The target is the S1 motif domain of 4-hydroxy-3-methylbut-2-enyl diphosphate reductase from Fusobacterium nucleatum subsp. nucleatum: DDEIEGIVTKVLPYGAFVEIKPGVEGLVHISDFSWTKKKVNVADYVKEREKIKVRITDLHPEDRKLKLGIK

The starting binder is an antibody Fv, numbered sequentially along each chain: VH: QVQLQETGGGLVQPGGSMKISCVTSGFTFSSYLMSWVRQSPGKGLEWVAEILNKLLYYTTYYAPSVKGRFTVSRDDSQNMVYLQMNNLRAEDTGIYYCAQVDIRIIAMQYWGQGTTVTVSS VL: DIVLTQTPLTLPVSPGQRATISCRASQSATQGSDSFLNWYQQKPGQPPKLLVHAASKLASGVPARFSGSGSGTDFTLTIHPVEPEDFATYYCQQTRVMPFTFGGGTKLEIK

The site centers on a target loop bearing Leu12, Pro13 and Tyr14. The heavy chain also reaches the target's His29, Asp32 and Lys67, and the light chain its Lys10 and Glu48. All structures and binding effects described here are inferred by computation, not observed.

## Step 1

Heavy Leu55Met/light Asp34His replaces a leucine resting on target Lys67 and an aspartate lying against Lys10, near Glu48. Relative to the starting design, the pair strengthens the predicted association and is carried forward. Met55 also reaches target His60 and Lys65, while His34 hydrogen-bonds to the Thr9 backbone. Removing a negative charge near Glu48 plausibly relieves repulsion.

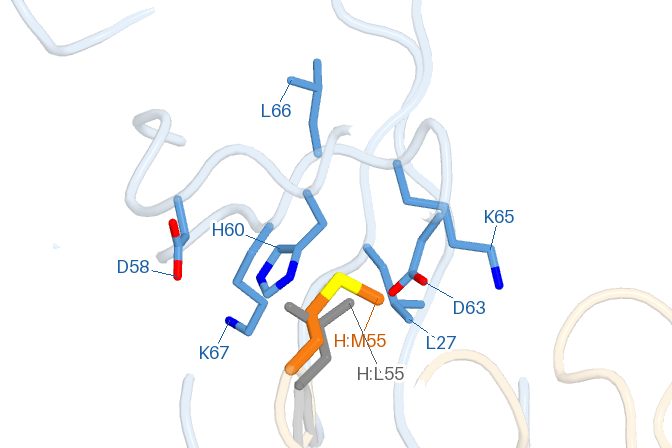
Heavy Leu55Met near target His60, Lys65 and Lys67, with the old side chain gray, the new one orange and target residues blue. Dashes in these pictures mark polar contacts in a single prediction; the text counts only contacts that most of the models share.

## Step 2

Heavy Met55Ala/Arg104Glu alters that methionine and an arginine that touches target Phe17 and pairs with Glu25. The variant is predicted to perform far worse than the best design so far. Ala55 only grazes Lys67, and Glu104 forms a salt bridge with Lys65 instead. The new bridge apparently cannot offset the lost contacts.

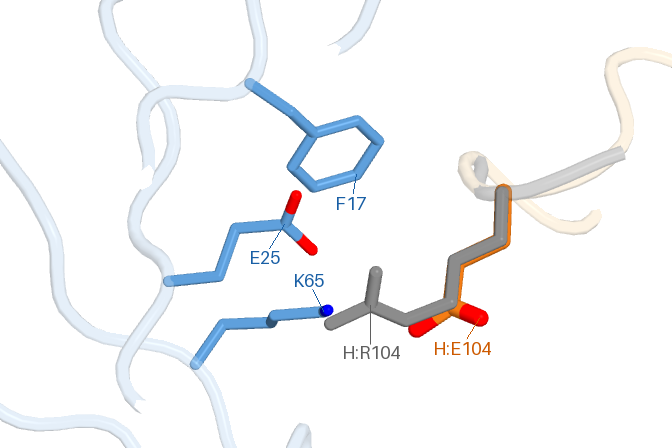
Heavy Arg104Glu with target Phe17, Glu25 and Lys65.

## Step 3

Heavy Leu33Phe/light Met98Ala changes two residues that flank target Tyr14. The pair is expected to impair binding severely. Phe33 still touches the ring, but Ala98 loses steady contact and heavy Glu50 no longer hydrogen-bonds to it. The pocket may be sensitive to side-chain size.

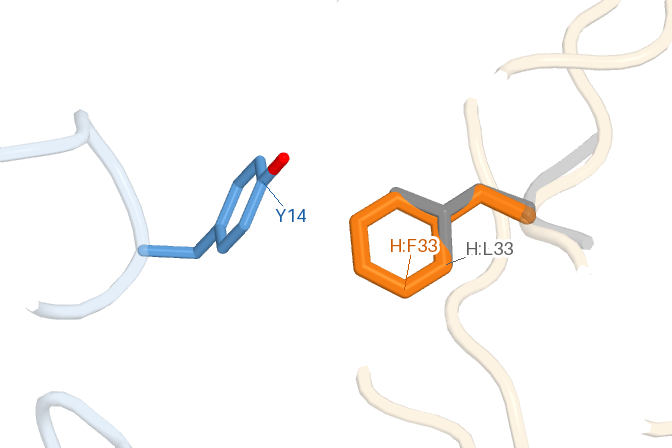
Heavy Leu33Phe beside target Tyr14.

## Step 4

Heavy Met55Glu/light Gln31Tyr replaces residues that contact the target's His60, Lys65 and Lys67 patch and its Val11, respectively. The predicted association is much weaker. No reliable binding arrangement emerges, so contacts cannot explain the result.

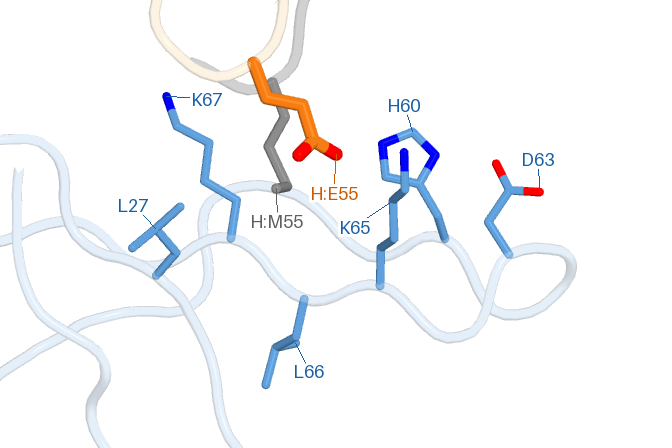
Heavy Met55Glu with target His60, Lys65 and Lys67.

## Step 5

In heavy Thr59Asn/light Phe36Arg, the threonine hydrogen-bonds to target His29 and the phenylalanine lies on Lys10 and Leu12. The variant is predicted to perform worse. Asn59 nearly loses His29, and Arg36 trades packing for a hydrogen bond to the Val11 backbone. A cation may be a poor substitute for a ring beside lysine and leucine.

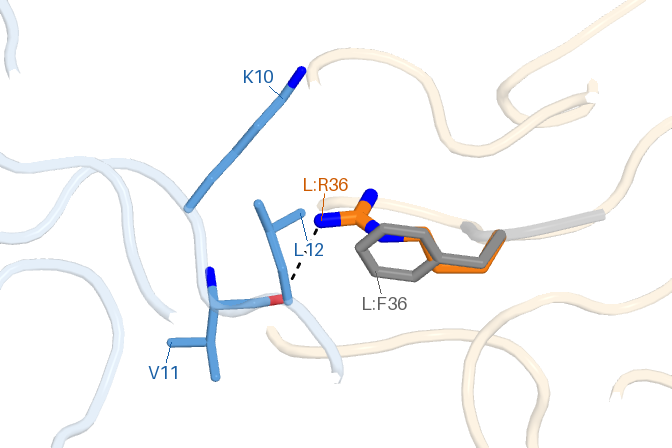
Light Phe36Arg with target Lys10, Val11 and Leu12.

## Step 6

Light Ser33Thr changes a residue whose backbone and side chain both hydrogen-bond to target Glu48. It makes essentially no difference to predicted binding and is not kept. Threonine retains both bonds, and its added packing on Glu48 seems to contribute little.

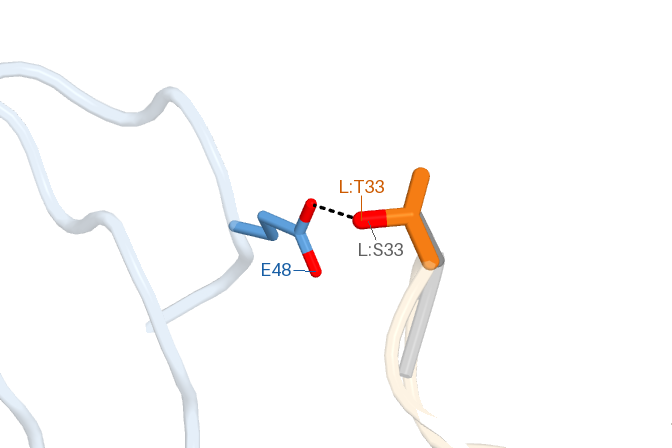
Light Ser33Thr beside target Glu48.

## Step 7

Light His34Arg/Thr95Ile replaces the histidine at target Thr9 and Lys10 and a threonine at the fringe of Pro13. The pair greatly weakens the predicted association. The complex cannot be modelled with confidence, leaving the cause unresolved.

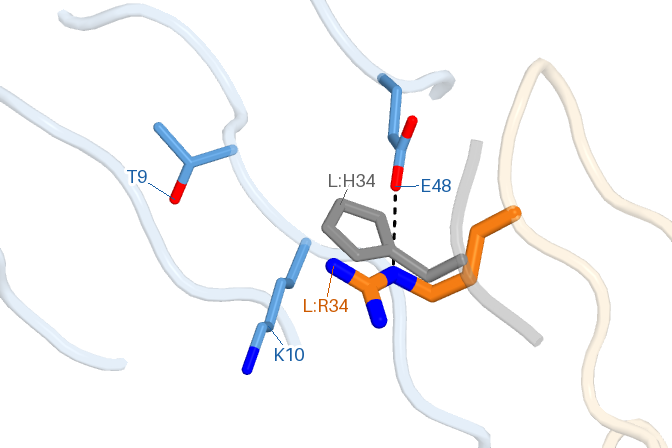
Light His34Arg with target Thr9, Lys10 and Glu48.

## Step 8

Heavy Tyr57Thr replaces a ring that lies against target His29 and Lys67 and hydrogen-bonds to Asp32 and Lys67. The variant is predicted to perform worse. Thr57 only brushes Lys67, and heavy Thr59 and Tyr61 lose their bonds to His29. The tyrosine appears both to span this surface and to position its neighbors.

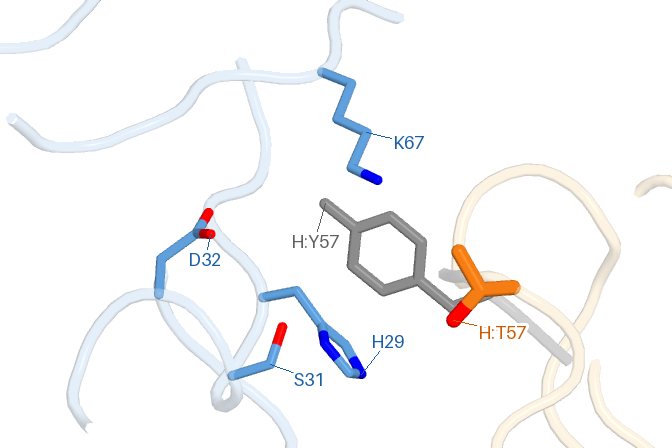
Heavy Tyr57Thr with target His29, Asp32 and Lys67.

## Step 9

Heavy Met55Leu/light Ser33Thr restores the original leucine at the target's His60, Lys65 and Lys67 patch and revisits the Glu48 contact. The pair is expected to leave binding about the same and is not kept. Leu55 covers the same residues plus Asp58, and Thr33 retains its bonds. Since Thr33 alone was neutral, leucine and methionine seem interchangeable, suggesting that light His34 supplied the gain in step 1.

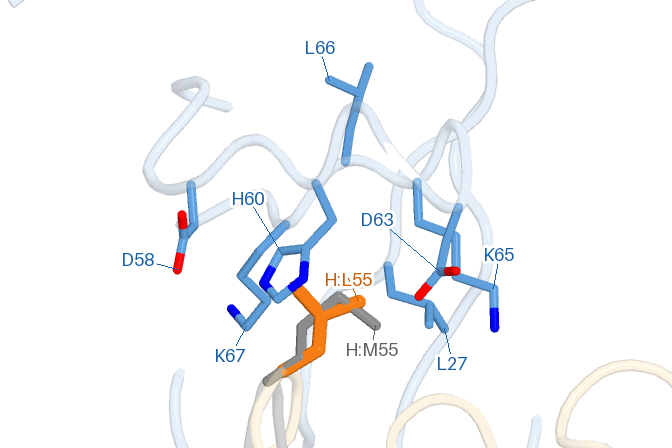
Heavy Met55Leu with target Asp58, His60, Lys65 and Lys67.

## Step 10

Heavy Arg104Phe replaces the arginine that touches target Phe17, pairs with Glu25 and binds Lys10 through its backbone. The predicted association is essentially unaltered, and arginine stays. Phe104 keeps the backbone bond and rests on Phe17 and Lys65, so the salt bridge appears dispensable.

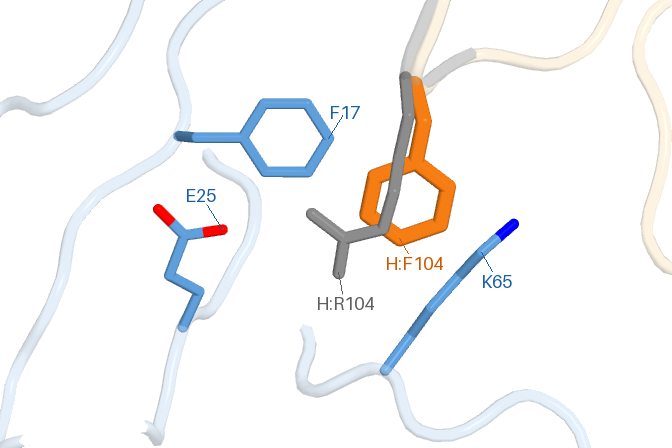
Heavy Arg104Phe with target Phe17, Glu25 and Lys65.

## Step 11

Heavy Met55Thr/Thr59Ser changes the contacts with the target's His60, Lys65 and Lys67 patch and with His29. The variant is predicted to perform far worse. Thr55 reaches only Lys67, and Ser59 bonds to His29 without packing on it. Heavy Ser31 and Tyr57 lose their bonds to target Asp63 and Asp32. As in step 2, a short residue at heavy 55 may leave the patch uncovered.

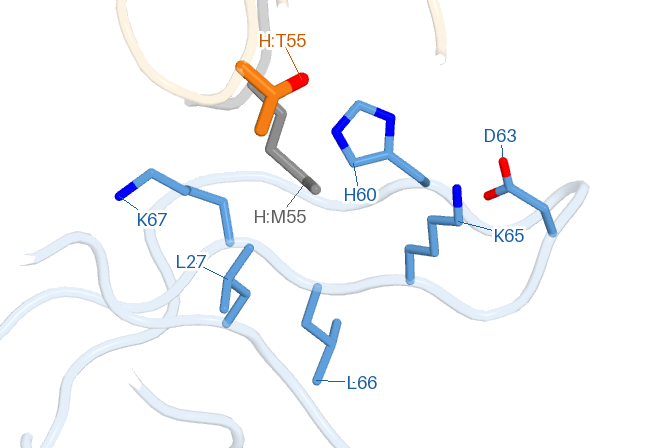
Heavy Met55Thr with target His60, Lys65 and Lys67.

## Step 12

Heavy Leu56Met/Arg104Gly replaces a leucine on target Leu27 and His29 and the arginine at Phe17 and Glu25. The pair is predicted to improve binding and is carried forward. Met56 lies against His29 and Lys67, while Gly104 keeps only the backbone bond to Lys10. Methionine may fit better, or glycine may ease the loop's conformation, but neither is tested alone.

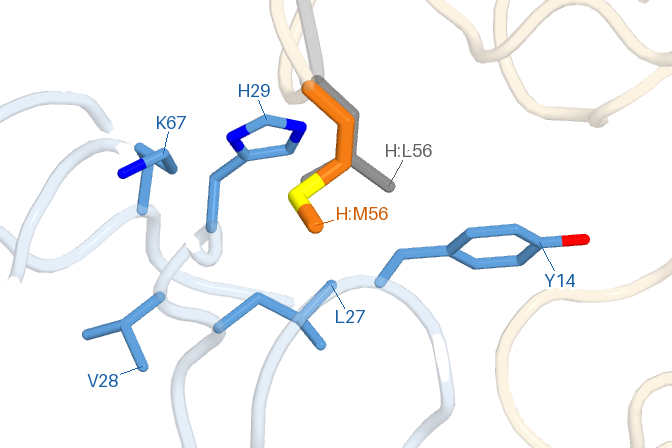
Heavy Leu56Met with target Leu27, His29 and Lys67.

## Step 13

Heavy Thr59Ala removes a hydroxyl that hydrogen-bonds to target His29. The replacement strengthens the predicted association and is retained. Ala59 still touches His29, and heavy Met56 gains contact with Val28. With heavy Tyr61 also bonding to His29, a small nonpolar group may suit this spot better than another polar partner.

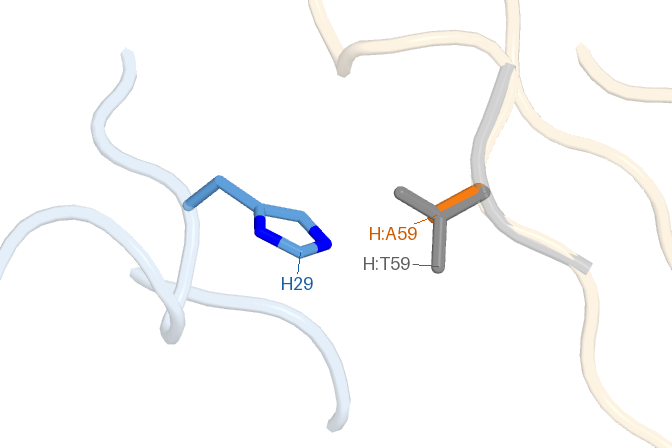
Heavy Thr59Ala beside target His29.

## Step 14

Heavy Ser31Asp/light Phe100Tyr alters a serine bonded to target Asp63 and a ring set against Pro13 and Tyr14. The variant is predicted to perform far worse than the best design so far. Asp31 brings like charges together, Tyr100 loses Tyr14, and heavy Glu50 loses its bond to that residue. Repulsion, a disturbed pocket or both could be responsible.

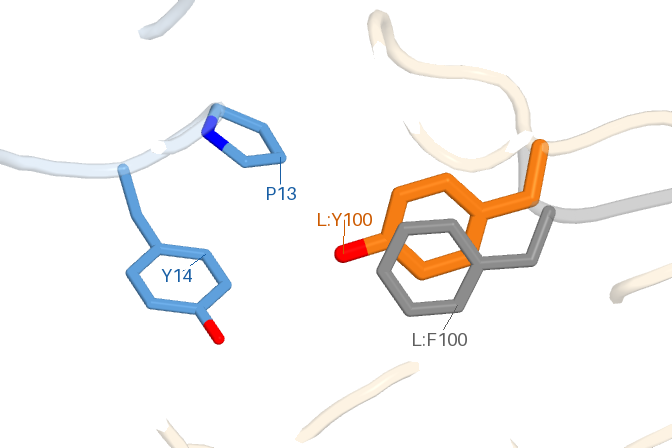
Light Phe100Tyr with target Pro13 and Tyr14.

## Step 15

Light Ser33Thr, at the contact with target Glu48, is now made in the updated design. It has essentially no effect on computed binding, and serine stays. Both hydrogen bonds persist, suggesting that either hydroxyl residue serves.

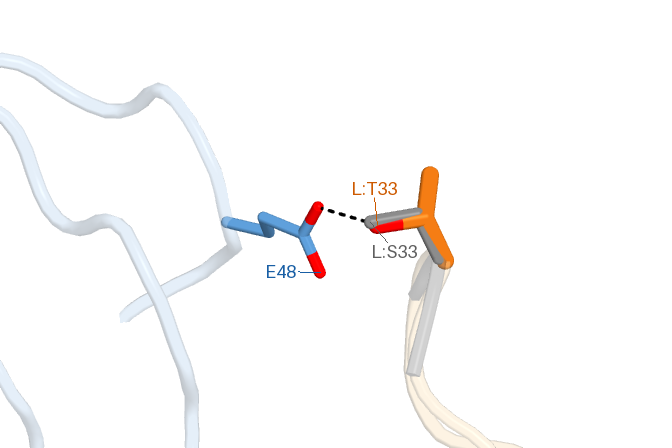
Light Ser33Thr next to target Glu48.

## Step 16

Heavy Leu52Val/Tyr57Ser shortens a leucine on target Tyr14 and the tyrosine spanning His29, Asp32 and Lys67. The predicted association weakens sharply. Val52 still touches Tyr14, but Ser57 retains only a hydrogen bond to Lys67. Step 8 suggests that losing the ring explains at least part of the decline.

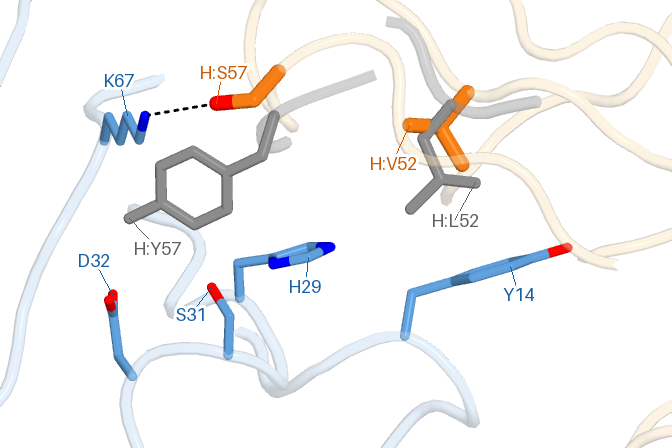
Heavy Leu52Val/Tyr57Ser with target Tyr14, His29, Asp32 and Lys67.

## Step 17

Heavy Leu33Tyr/Gly104Met enlarges a residue on target Tyr14 and another whose backbone binds Lys10. The variant is predicted to perform far worse. Tyr33 keeps Tyr14 and Met104 reaches Phe17, but heavy Met55, Met56 and Ile103 lose Lys65, Val28 and Leu12, respectively. Because heavy 104 tolerated bulk in step 10, crowding at heavy 33 is a plausible, though unisolated, cause.

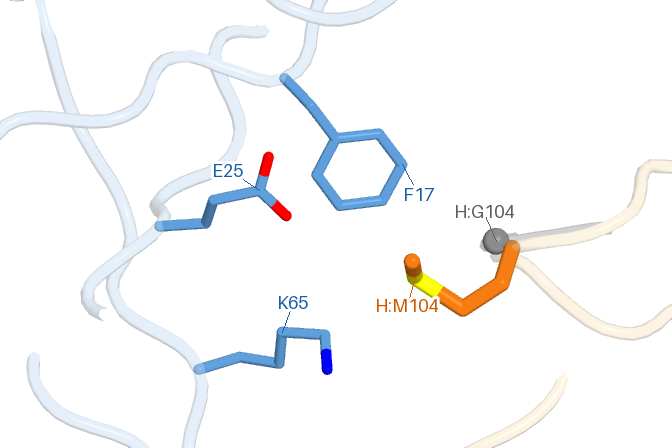
Heavy Gly104Met with target Phe17, Glu25 and Lys65.

## Final design

The best design overall is that of step 13, carrying heavy Leu55Met/Leu56Met/Thr59Ala/Arg104Gly and light Asp34His. It has a confidently modelled interface and is predicted to bind far better than the start.

Its sequence is: VH: QVQLQETGGGLVQPGGSMKISCVTSGFTFSSYLMSWVRQSPGKGLEWVAEILNKMMYYATYYAPSVKGRFTVSRDDSQNMVYLQMNNLRAEDTGIYYCAQVDIGIIAMQYWGQGTTVTVSS VL: DIVLTQTPLTLPVSPGQRATISCRASQSATQGSHSFLNWYQQKPGQPPKLLVHAASKLASGVPARFSGSGSGTDFTLTIHPVEPEDFATYYCQQTRVMPFTFGGGTKLEIK

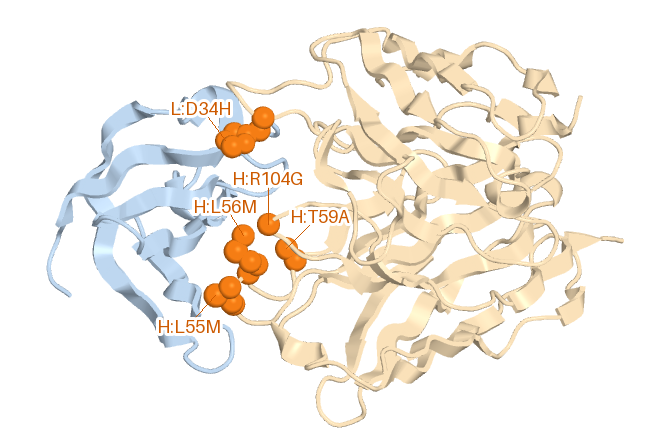
The final complex, with the target pale blue, the binder pale orange and side chains that differ from the start as orange spheres.

## What the target wants

The predictions favor a largely nonpolar pocket around target Leu12, Pro13 and Tyr14, formed by heavy Leu33, Leu52, Tyr61, Ile103 and Ile106 and light Phe36, Met98 and Phe100, with heavy Glu50 bonding to the tyrosine. Along target His29 to Lys67, they favor methionine or leucine at heavy 55, tyrosine at 57 and alanine at 59. Methionine at heavy 56 is favored together with glycine at 104, where the backbone bond to Lys10 persists without a side chain. Near target Glu48, they favor serine or threonine at light 33 and histidine at light 34.

The clearest change to avoid is shortening heavy Tyr57. On evidence from paired replacements only, the predictions also disfavor short or acidic residues at heavy 55, aromatic rings at heavy 33, arginine at light 34 or 36, changes to light Met98 or Phe100, and acidic side chains facing target Glu48 or Asp63.